# Fitting a minibinder to a putative type II restriction endonuclease

A tryptophan sits in a surface loop of the target, a putative bacterial type II restriction endonuclease, next to a phenylalanine and a patch of leucines. An 84-residue minibinder was placed against this site and mutated step by step, each variant being compared with the best design so far, called the template. Every structure and every effect on binding here was computed, and none was measured.

Target sequence: MVNDERLLIASHIKPWIKCNDKEKIDPKNGIILTPTYDKLFDRGFISFDENKRLLLSPWLSPMNIKRLNLSENKIIKELQLDIQRENYMQYHRENVFKR

Starting binder: MKSLSEKLREVIKENEKDLRDMGFDWVDVDIFREGDILKIKVYYDASNTSPQVLASNFFLFFLINFPQYLDSLIEVTMIYEKLN

Computed backbone of the complex, before any changes:
Amino acid sequence: MVNDERLLIASHIKPWIKCNDKEKIDPKNGIILTPTYDKLFDRGFISFDENKRLLLSPWLSPMNIKRLNLSENKIIKELQLDIQRENYMQYHRENVFKR
Amino acid sequence: MKSLSEKLREVIKENEKDLRDMGFDWVDVDIFREGDILKIKVYYDASNTSPQVLASNFFLFFLINFPQYLDSLIEVTMIYEKLN
Repeated sequence: MVNDERLLIASHIKPWIKCNDKEKIDPKNGIILTPTYDKLFDRGFISFDENKRLLLSPWLSPMNIKRLNLSENKIIKELQLDIQRENYMQYHRENVFKR
Repeated sequence: MKSLSEKLREVIKENEKDLRDMGFDWVDVDIFREGDILKIKVYYDASNTSPQVLASNFFLFFLINFPQYLDSLIEVTMIYEKLN
């Protein structure tokens, strides 16, 4: 699926297994990502800051960054990140993102 | 007919610089399926990189080179083998 970047997936921002019942069904606990970004995000290799900048984990090797065509701090303007989603994204940055 | 293990070993041989960039001094693999899980055993030597970081980058290396497994359940096990 890495080679079909036009498929878009609704990804949970806060992992489903960590959610209470309200968070599990909250449409604001979701973000639209390509399949590649979904895998990276779910595994904590990437996250996003409050200004829609792409954060890259220091665990990523430089060559993997190059081959995945990732640019640290690139602003992803299409990212649907609002105030309600930001609370979930703060959780992701603090608890899922690999530091 | 090449097995997935043989294909992965060829990719490792072709990408020695990528693997060294990740921190591997030496690496070999065995892949097998156990139920729904694709299990990758990574035999390795490394001087300066933790097995957790190595496993994480090898996982990505595998998916970059075998994107058909992007949706698969994959388990990477790191097995240290000092070669001196």

The binder's second helix supplied most of the initial contacts, running from the target's Trp59 and Phe45 across Leu40 to Asn64, Arg67 and Leu68. From the first helix, binder Asp18 formed a salt bridge with target Arg67.

## The aromatic patch and the binder's periphery

Carrying p.Ser56Ala, the binder was predicted in step 1 to attach more firmly. Serine and alanine both rested against the target's Phe45 and Trp59. Removing the hydroxyl probably spared the cost of burying a polar group against these rings, and alanine also favors a helix. This variant became the template.

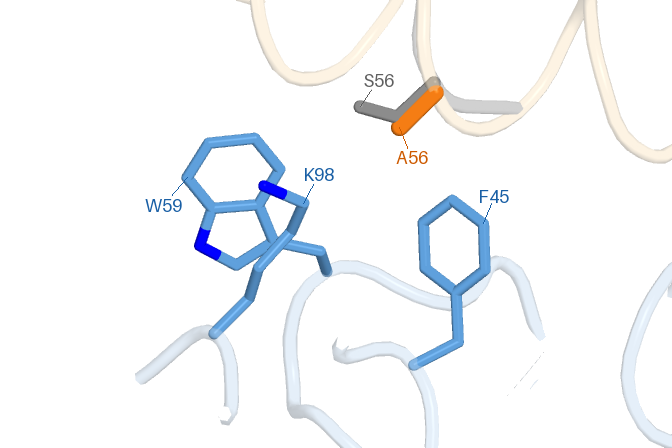
Binder p.Ser56Ala near target Phe45 and Trp59, with the old side chain in gray, the new one in orange and target residues in blue. Each close-up shows one of several predicted models, with close polar atoms joined by dashes; the text follows the consensus of the predictions, so the two can differ.

Step 2 introduced p.Glu81Val, and predicted affinity worsened sharply. Binder Glu81, in a loop, had no lasting contact with the target, yet the valine variant could not be placed reliably. The contacts did not explain this, and the template was kept.

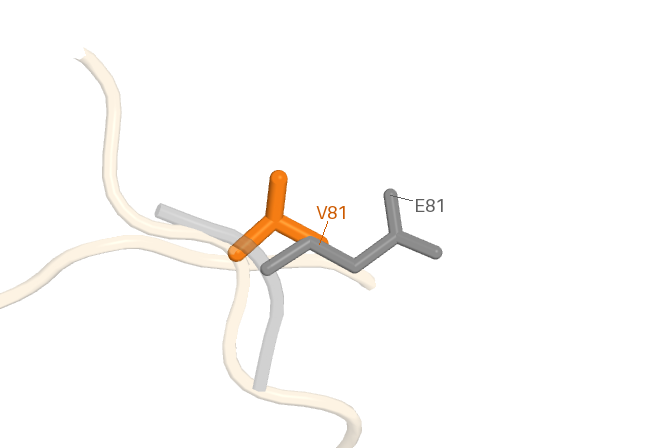
Binder p.Glu81Val, with no target residue near enough to draw.

When p.Ser47Pro/p.Ala56Ile/p.Phe59Tyr was applied in step 3, predicted binding went up. The binder settled into a shifted position. Where Ala56 had met the target's Phe45 and Trp59, the larger isoleucine reached Lys39, Leu40 and Phe45. Binder Phe59 had touched target Lys39, Arg43 and Phe45, whereas tyrosine lay against Thr36 and Lys39. Loop position 47 made no steady contact before or after.

Binder Val53 also gained target Phe45, and binder Leu60 traded that ring for Asn64 and Leu68. Contacts from binder Gln52 to target Trp59 and from binder Leu70 to target Pro35 were lost. Fuller nonpolar packing may explain the gain, but no single mutation could be credited. All three entered the template.

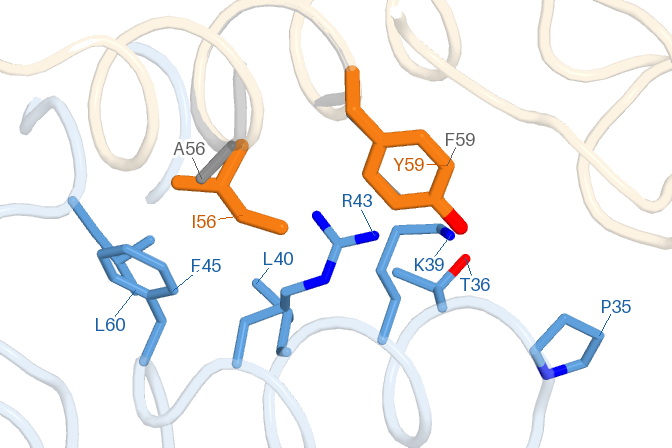
Binder p.Ala56Ile and p.Phe59Tyr near target Thr36, Lys39, Leu40 and Phe45, with the old binder overlaid on the new pose.

## The middle of the second helix

In the p.Leu60Asn variant of step 4, modelled recognition of the target was far poorer than in the template. Binder Leu60 had nestled among the target's Leu40, Asn64 and Leu68, and with asparagine no dependable binding mode emerged. An amide is probably a poor substitute between two leucines, which offer it no side-chain hydrogen bonds.

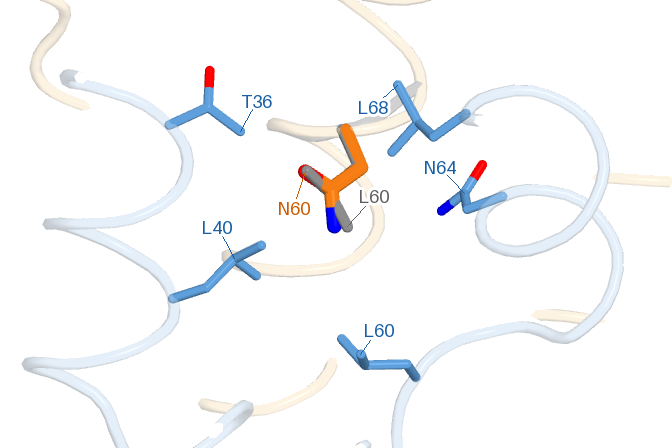
Binder p.Leu60Asn overlaid on the template's pose near target Leu40, Asn64 and Leu68.

Step 5, p.Asn57Thr, greatly underperformed the template in predicted binding. Binder Asn57 had hydrogen-bonded to the backbone of target Trp59 and Ser61 and to Asn64, while leaning on the target's Leu60 and Ser61. Threonine kept only a backbone hydrogen bond to Asn64, and the binder moved. An amide can donate and accept several hydrogen bonds at once, which a short, branched alcohol apparently could not reproduce.

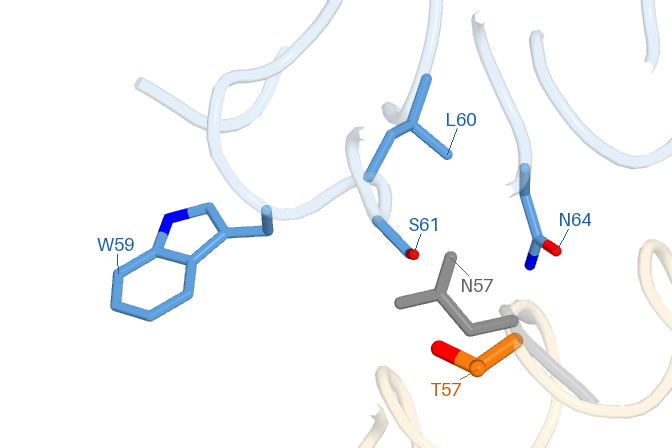
Binder p.Asn57Thr beside target Trp59, Leu60, Ser61 and Asn64.

## The two ends of the helical face

With p.Val53Phe in step 6, the binder was expected to attach much less firmly. Valine had touched the target's Phe45 and Trp59, but phenylalanine met Trp59 and Ser61 as the binder shifted. Binder Ile56 lost target Lys39 and Leu40, and binder Asn57 lost target Leu60. New contacts, including a hydrogen bond from binder Asn15 to target Arg67, did not compensate. The ring seemed too bulky for the space valine had filled.

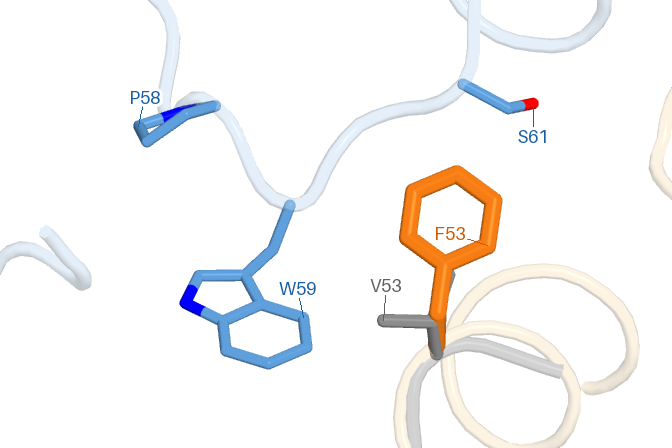
Binder p.Val53Phe near target Pro58, Trp59 and Ser61, with the old binder overlaid on the new pose.

Step 7 combined p.Leu63Phe/p.Ile64Val/p.Ser72Glu, and computed affinity fell steeply. Binder Leu63 had rested on target Thr36, Ile64 had covered target Asn64, Arg67 and Leu68, and Ser72 had grazed target Pro35. The variant had no trustworthy placement. Crowding at Thr36 or the added charge might have been responsible, but the effects could not be separated.

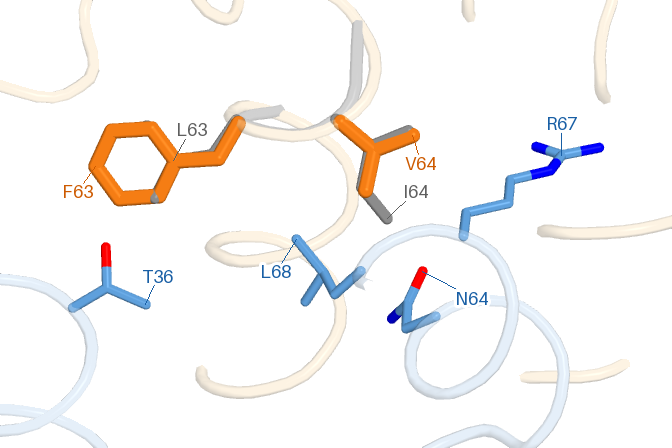
Binder p.Leu63Phe and p.Ile64Val overlaid on the template's pose near target Thr36, Asn64, Arg67 and Leu68.

Once p.Val53His was applied in step 8, predicted binding went down. Histidine retained valine's partners, target Phe45 and Trp59, and binder Ile56 even gained target Leu60. The contacts alone did not account for the decline, although a larger, more polar ring may suit this patch poorly. Both rings tried here fared worse than compact valine.

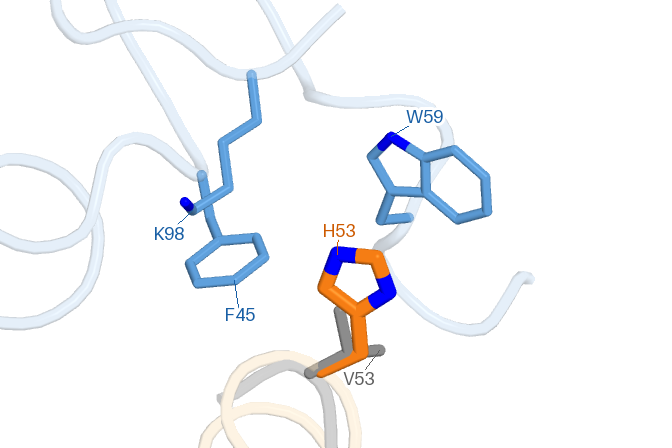
Binder p.Val53His against target Phe45 and Trp59.

## Around the target's Asn64

In step 9's p.Met22Gln/p.Leu60Tyr/p.Phe61Lys variant, predicted recognition was much weaker than in the template, and its position on the target was uncertain. Binder Met22 had only brushed target Ser61 and Asn64, and binder Phe61 only Asn64. Tyrosine may have overfilled the space by target Leu40 and Leu68, though making the other two positions polar could equally have disturbed the binder's fold.

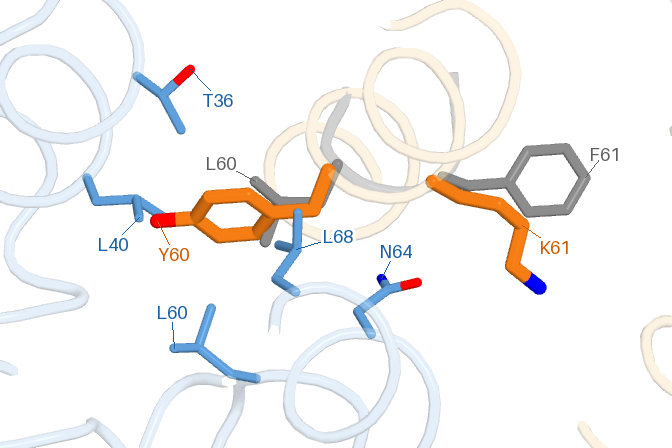
Binder p.Leu60Tyr and p.Phe61Lys overlaid on the template's pose near target Leu40, Asn64 and Leu68.

Step 10, p.Asn57Gln, fell far short of the template in modelled binding. Glutamine offers the same amide one carbon farther out, yet no credible complex replaced the one in which asparagine bonded to target Trp59, Ser61 and Asn64. Together with the threonine result, this suggested that the site needs both the amide and its exact reach.

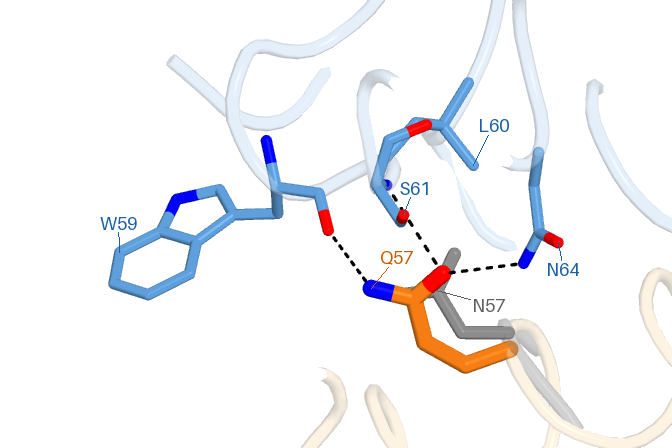
Binder p.Asn57Gln beside target Trp59, Ser61 and Asn64.

Bearing p.Gln52Glu/p.Leu60Arg/p.Ile64Val in step 11, the binder was predicted to hold far less firmly and found no well-defined placement. Binder Gln52 had lightly touched target Phe45, while binder Leu60 and Ile64 had shared target Asn64 and Leu68. Putting a charge among leucines was a plausible cause, consistent with step 4, but the other mutations may have contributed.

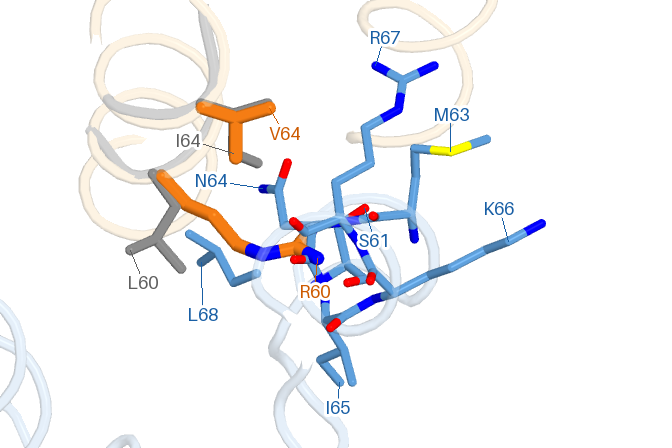
Binder p.Leu60Arg and p.Ile64Val overlaid on the template's pose near target Asn64, Arg67 and Leu68.

## Around the target's Lys39

Step 12 tested p.Tyr59Asn, and expected affinity worsened greatly. The binder's tyrosine had lain against target Thr36 and Lys39, whereas the asparagine variant could not be docked with confidence. A broad ring can cover the hydrocarbon stem of a lysine, and a small amide presumably offered too little surface.

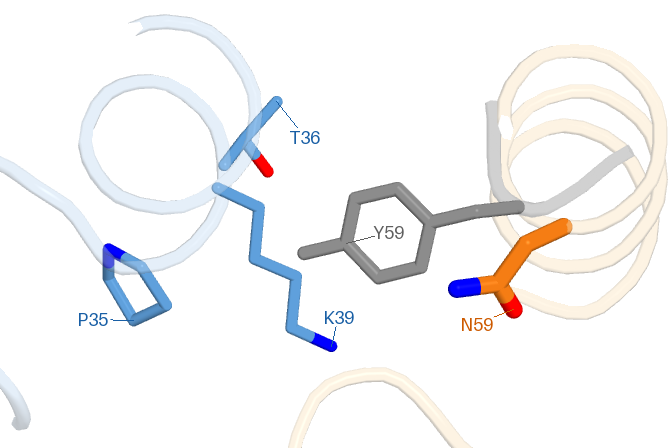
Binder p.Tyr59Asn near target Pro35, Thr36 and Lys39.

When step 13 applied p.Ile74Glu, computed binding dropped sharply. Ile74, on the binder's third strand, had hydrogen-bonded to target Lys39 through its backbone, and the variant lacked a reliable binding mode. Glutamate has the same backbone atoms, so the effect was probably indirect. Isoleucine favors strands and may have helped hold this segment in place.

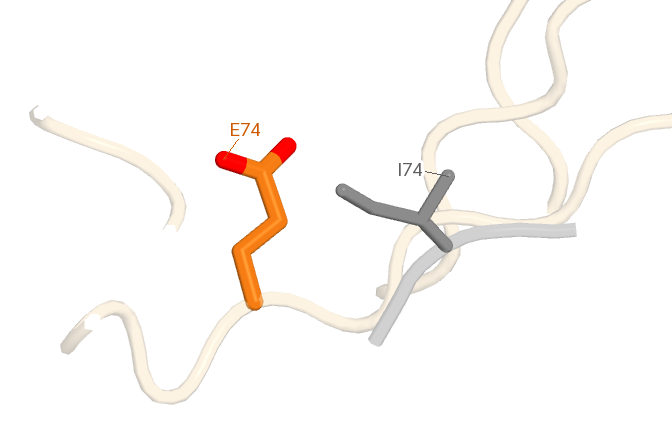
Binder p.Ile74Glu overlaid on the template's pose, with no target residue near enough to draw.

For p.Ile56Tyr/p.Tyr59Gly/p.Ile74Asp in step 14, modelled recognition was far below the template's, with no convincing arrangement of the two proteins. All three binder positions had contacted target Lys39, and Ile56 had also met Leu40 and Phase-matched packing partner Phe45. Losing the ring at 59 and placing an acid at 74 echoed the previous two steps, so little could be concluded about tyrosine at 56.

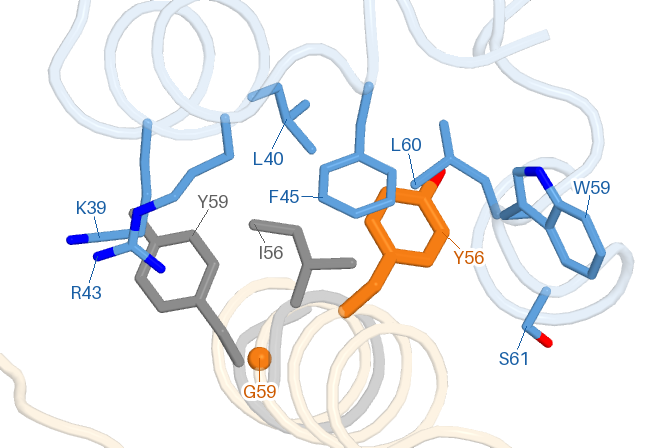
Binder p.Ile56Tyr and p.Tyr59Gly overlaid on the template's pose near target Lys39, Leu40 and Phe45.

## The rim at the target's Arg67

Step 15, p.Ile64Ser, roughly matched the template in predicted binding. Serine still touched target Arg67 and Leu68 but lost isoleucine's contact with Asn64, which gained a hydrogen bond from the backbone of binder Phe61. This rim position apparently did not need a large nonpolar group, making p.Ile64Val a less likely culprit in steps 7 and 11. The template kept its isoleucine.

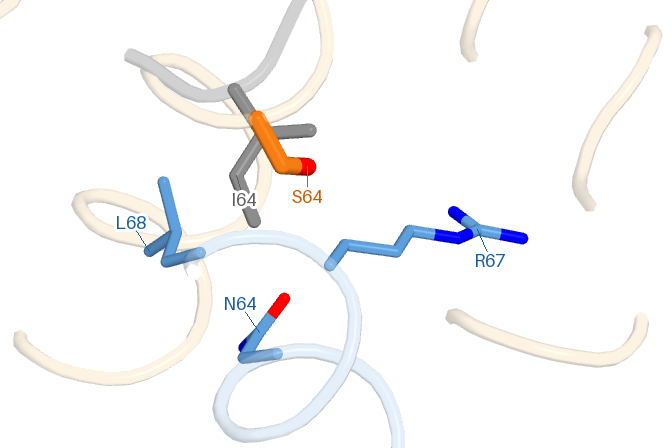
Binder p.Ile64Ser near target Asn64, Arg67 and Leu68.

Carrying p.Asp18Asn in step 16, the binder was expected to attach with about equal firmness. Asparagine preserved the contact with target Met63 but gave up the salt bridge to Arg67. Exposed ion pairs often contribute little because water competes for both charges, which may have been the case here. Asp18 stayed in the template.

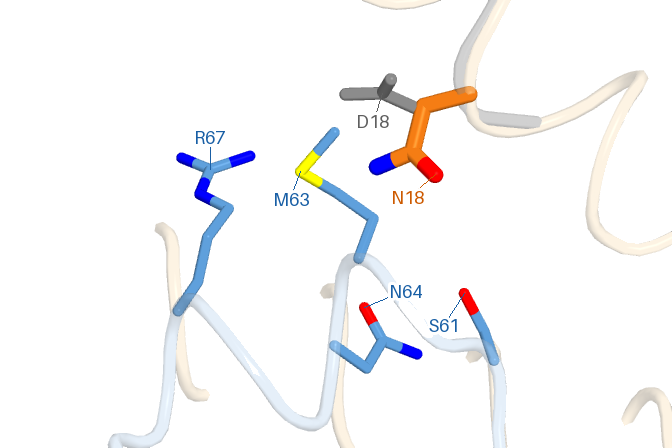
Binder p.Asp18Asn near target Met63 and Arg67.

## The helix over the target's Phe45

Step 17 brought in p.Ile56Pro/p.Leu60Ile/p.Phe61Tyr, and predicted affinity was much worse. The binder adopted a different orientation. Its positions 56 and 60 left the surface around target Leu40 for Pro27, and position 61 lost its slight contact with target Asn64. Proline cannot donate a helical backbone hydrogen bond and may have distorted the helix, although its effect was not isolated.

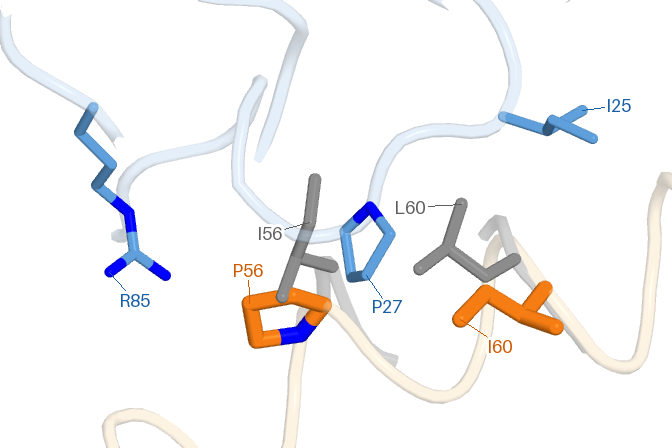
Binder p.Ile56Pro and p.Leu60Ile near target Ile25 and Pro27, with the old binder overlaid on the new pose.

With p.Gln52Leu applied in step 18, predicted binding went down steeply. Binder Gln52 had only skimmed target Phe45. Leucine might seem a natural partner for that ring, but the variant could not be positioned with any certainty, and so slight a contact did not explain why.

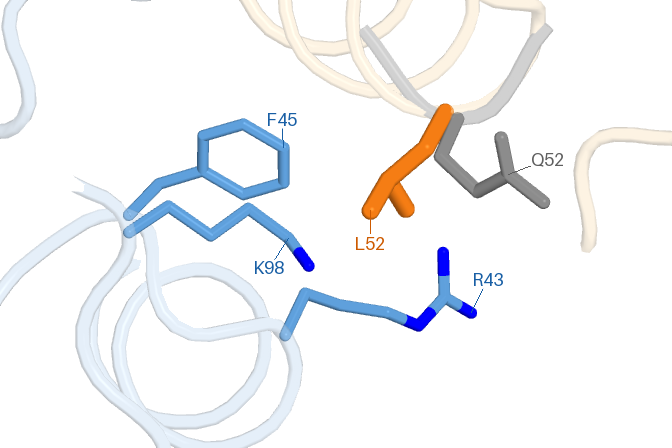
Binder p.Gln52Leu overlaid on the template's pose near target Arg43 and Phe45.

## The whole interface

The best design was the template from step 3, which differed from the start by p.Ser47Pro/p.Ser56Ile/p.Phe59Tyr. It was predicted to bind far better than the starting binder, through a confidently modelled interface.

Final binder: MKSLSEKLREVIKENEKDLRDMGFDWVDVDIFREGDILKIKVYYDAPNTSPQVLAINFYLFFLINFPQYLDSLIEVTMIYEKLN

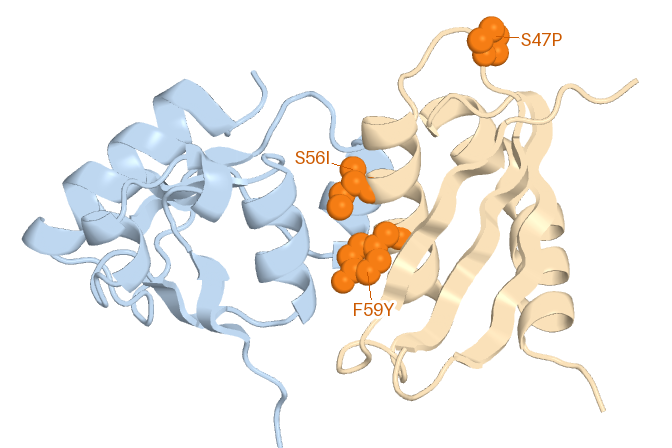
The final complex, with the target in pale blue, the binder in pale orange and the side chains that differ from the start as orange spheres.

The predictions favored a helix presenting closely fitted nonpolar side chains around one precise polar anchor. On the binder, that meant compact Val53 against target Phe45 and Trp59, a nonpolar residue such as Ile56 over Leu40 and Phe45, an aromatic ring at 59 along Thr36 and Lys39, and Leu60 between Leu40 and Leu68. The anchor was binder Asn57, bonding to the target's loop backbone and Asn64. Binder Leu63 on target Thr36, Leu73 on target Leu7 and the Ile74 backbone at target Lys39 completed the surface, while positions 18 and 64 each tolerated a substitution.

The predictions argued against rings at binder position 53, a shorter or longer substitute for Asn57, small polar residues at 59 or 60, and an acid at 74. They also favored leaving binder Gln52 and Glu81 alone, since a residue with little or no target contact was not necessarily free to change.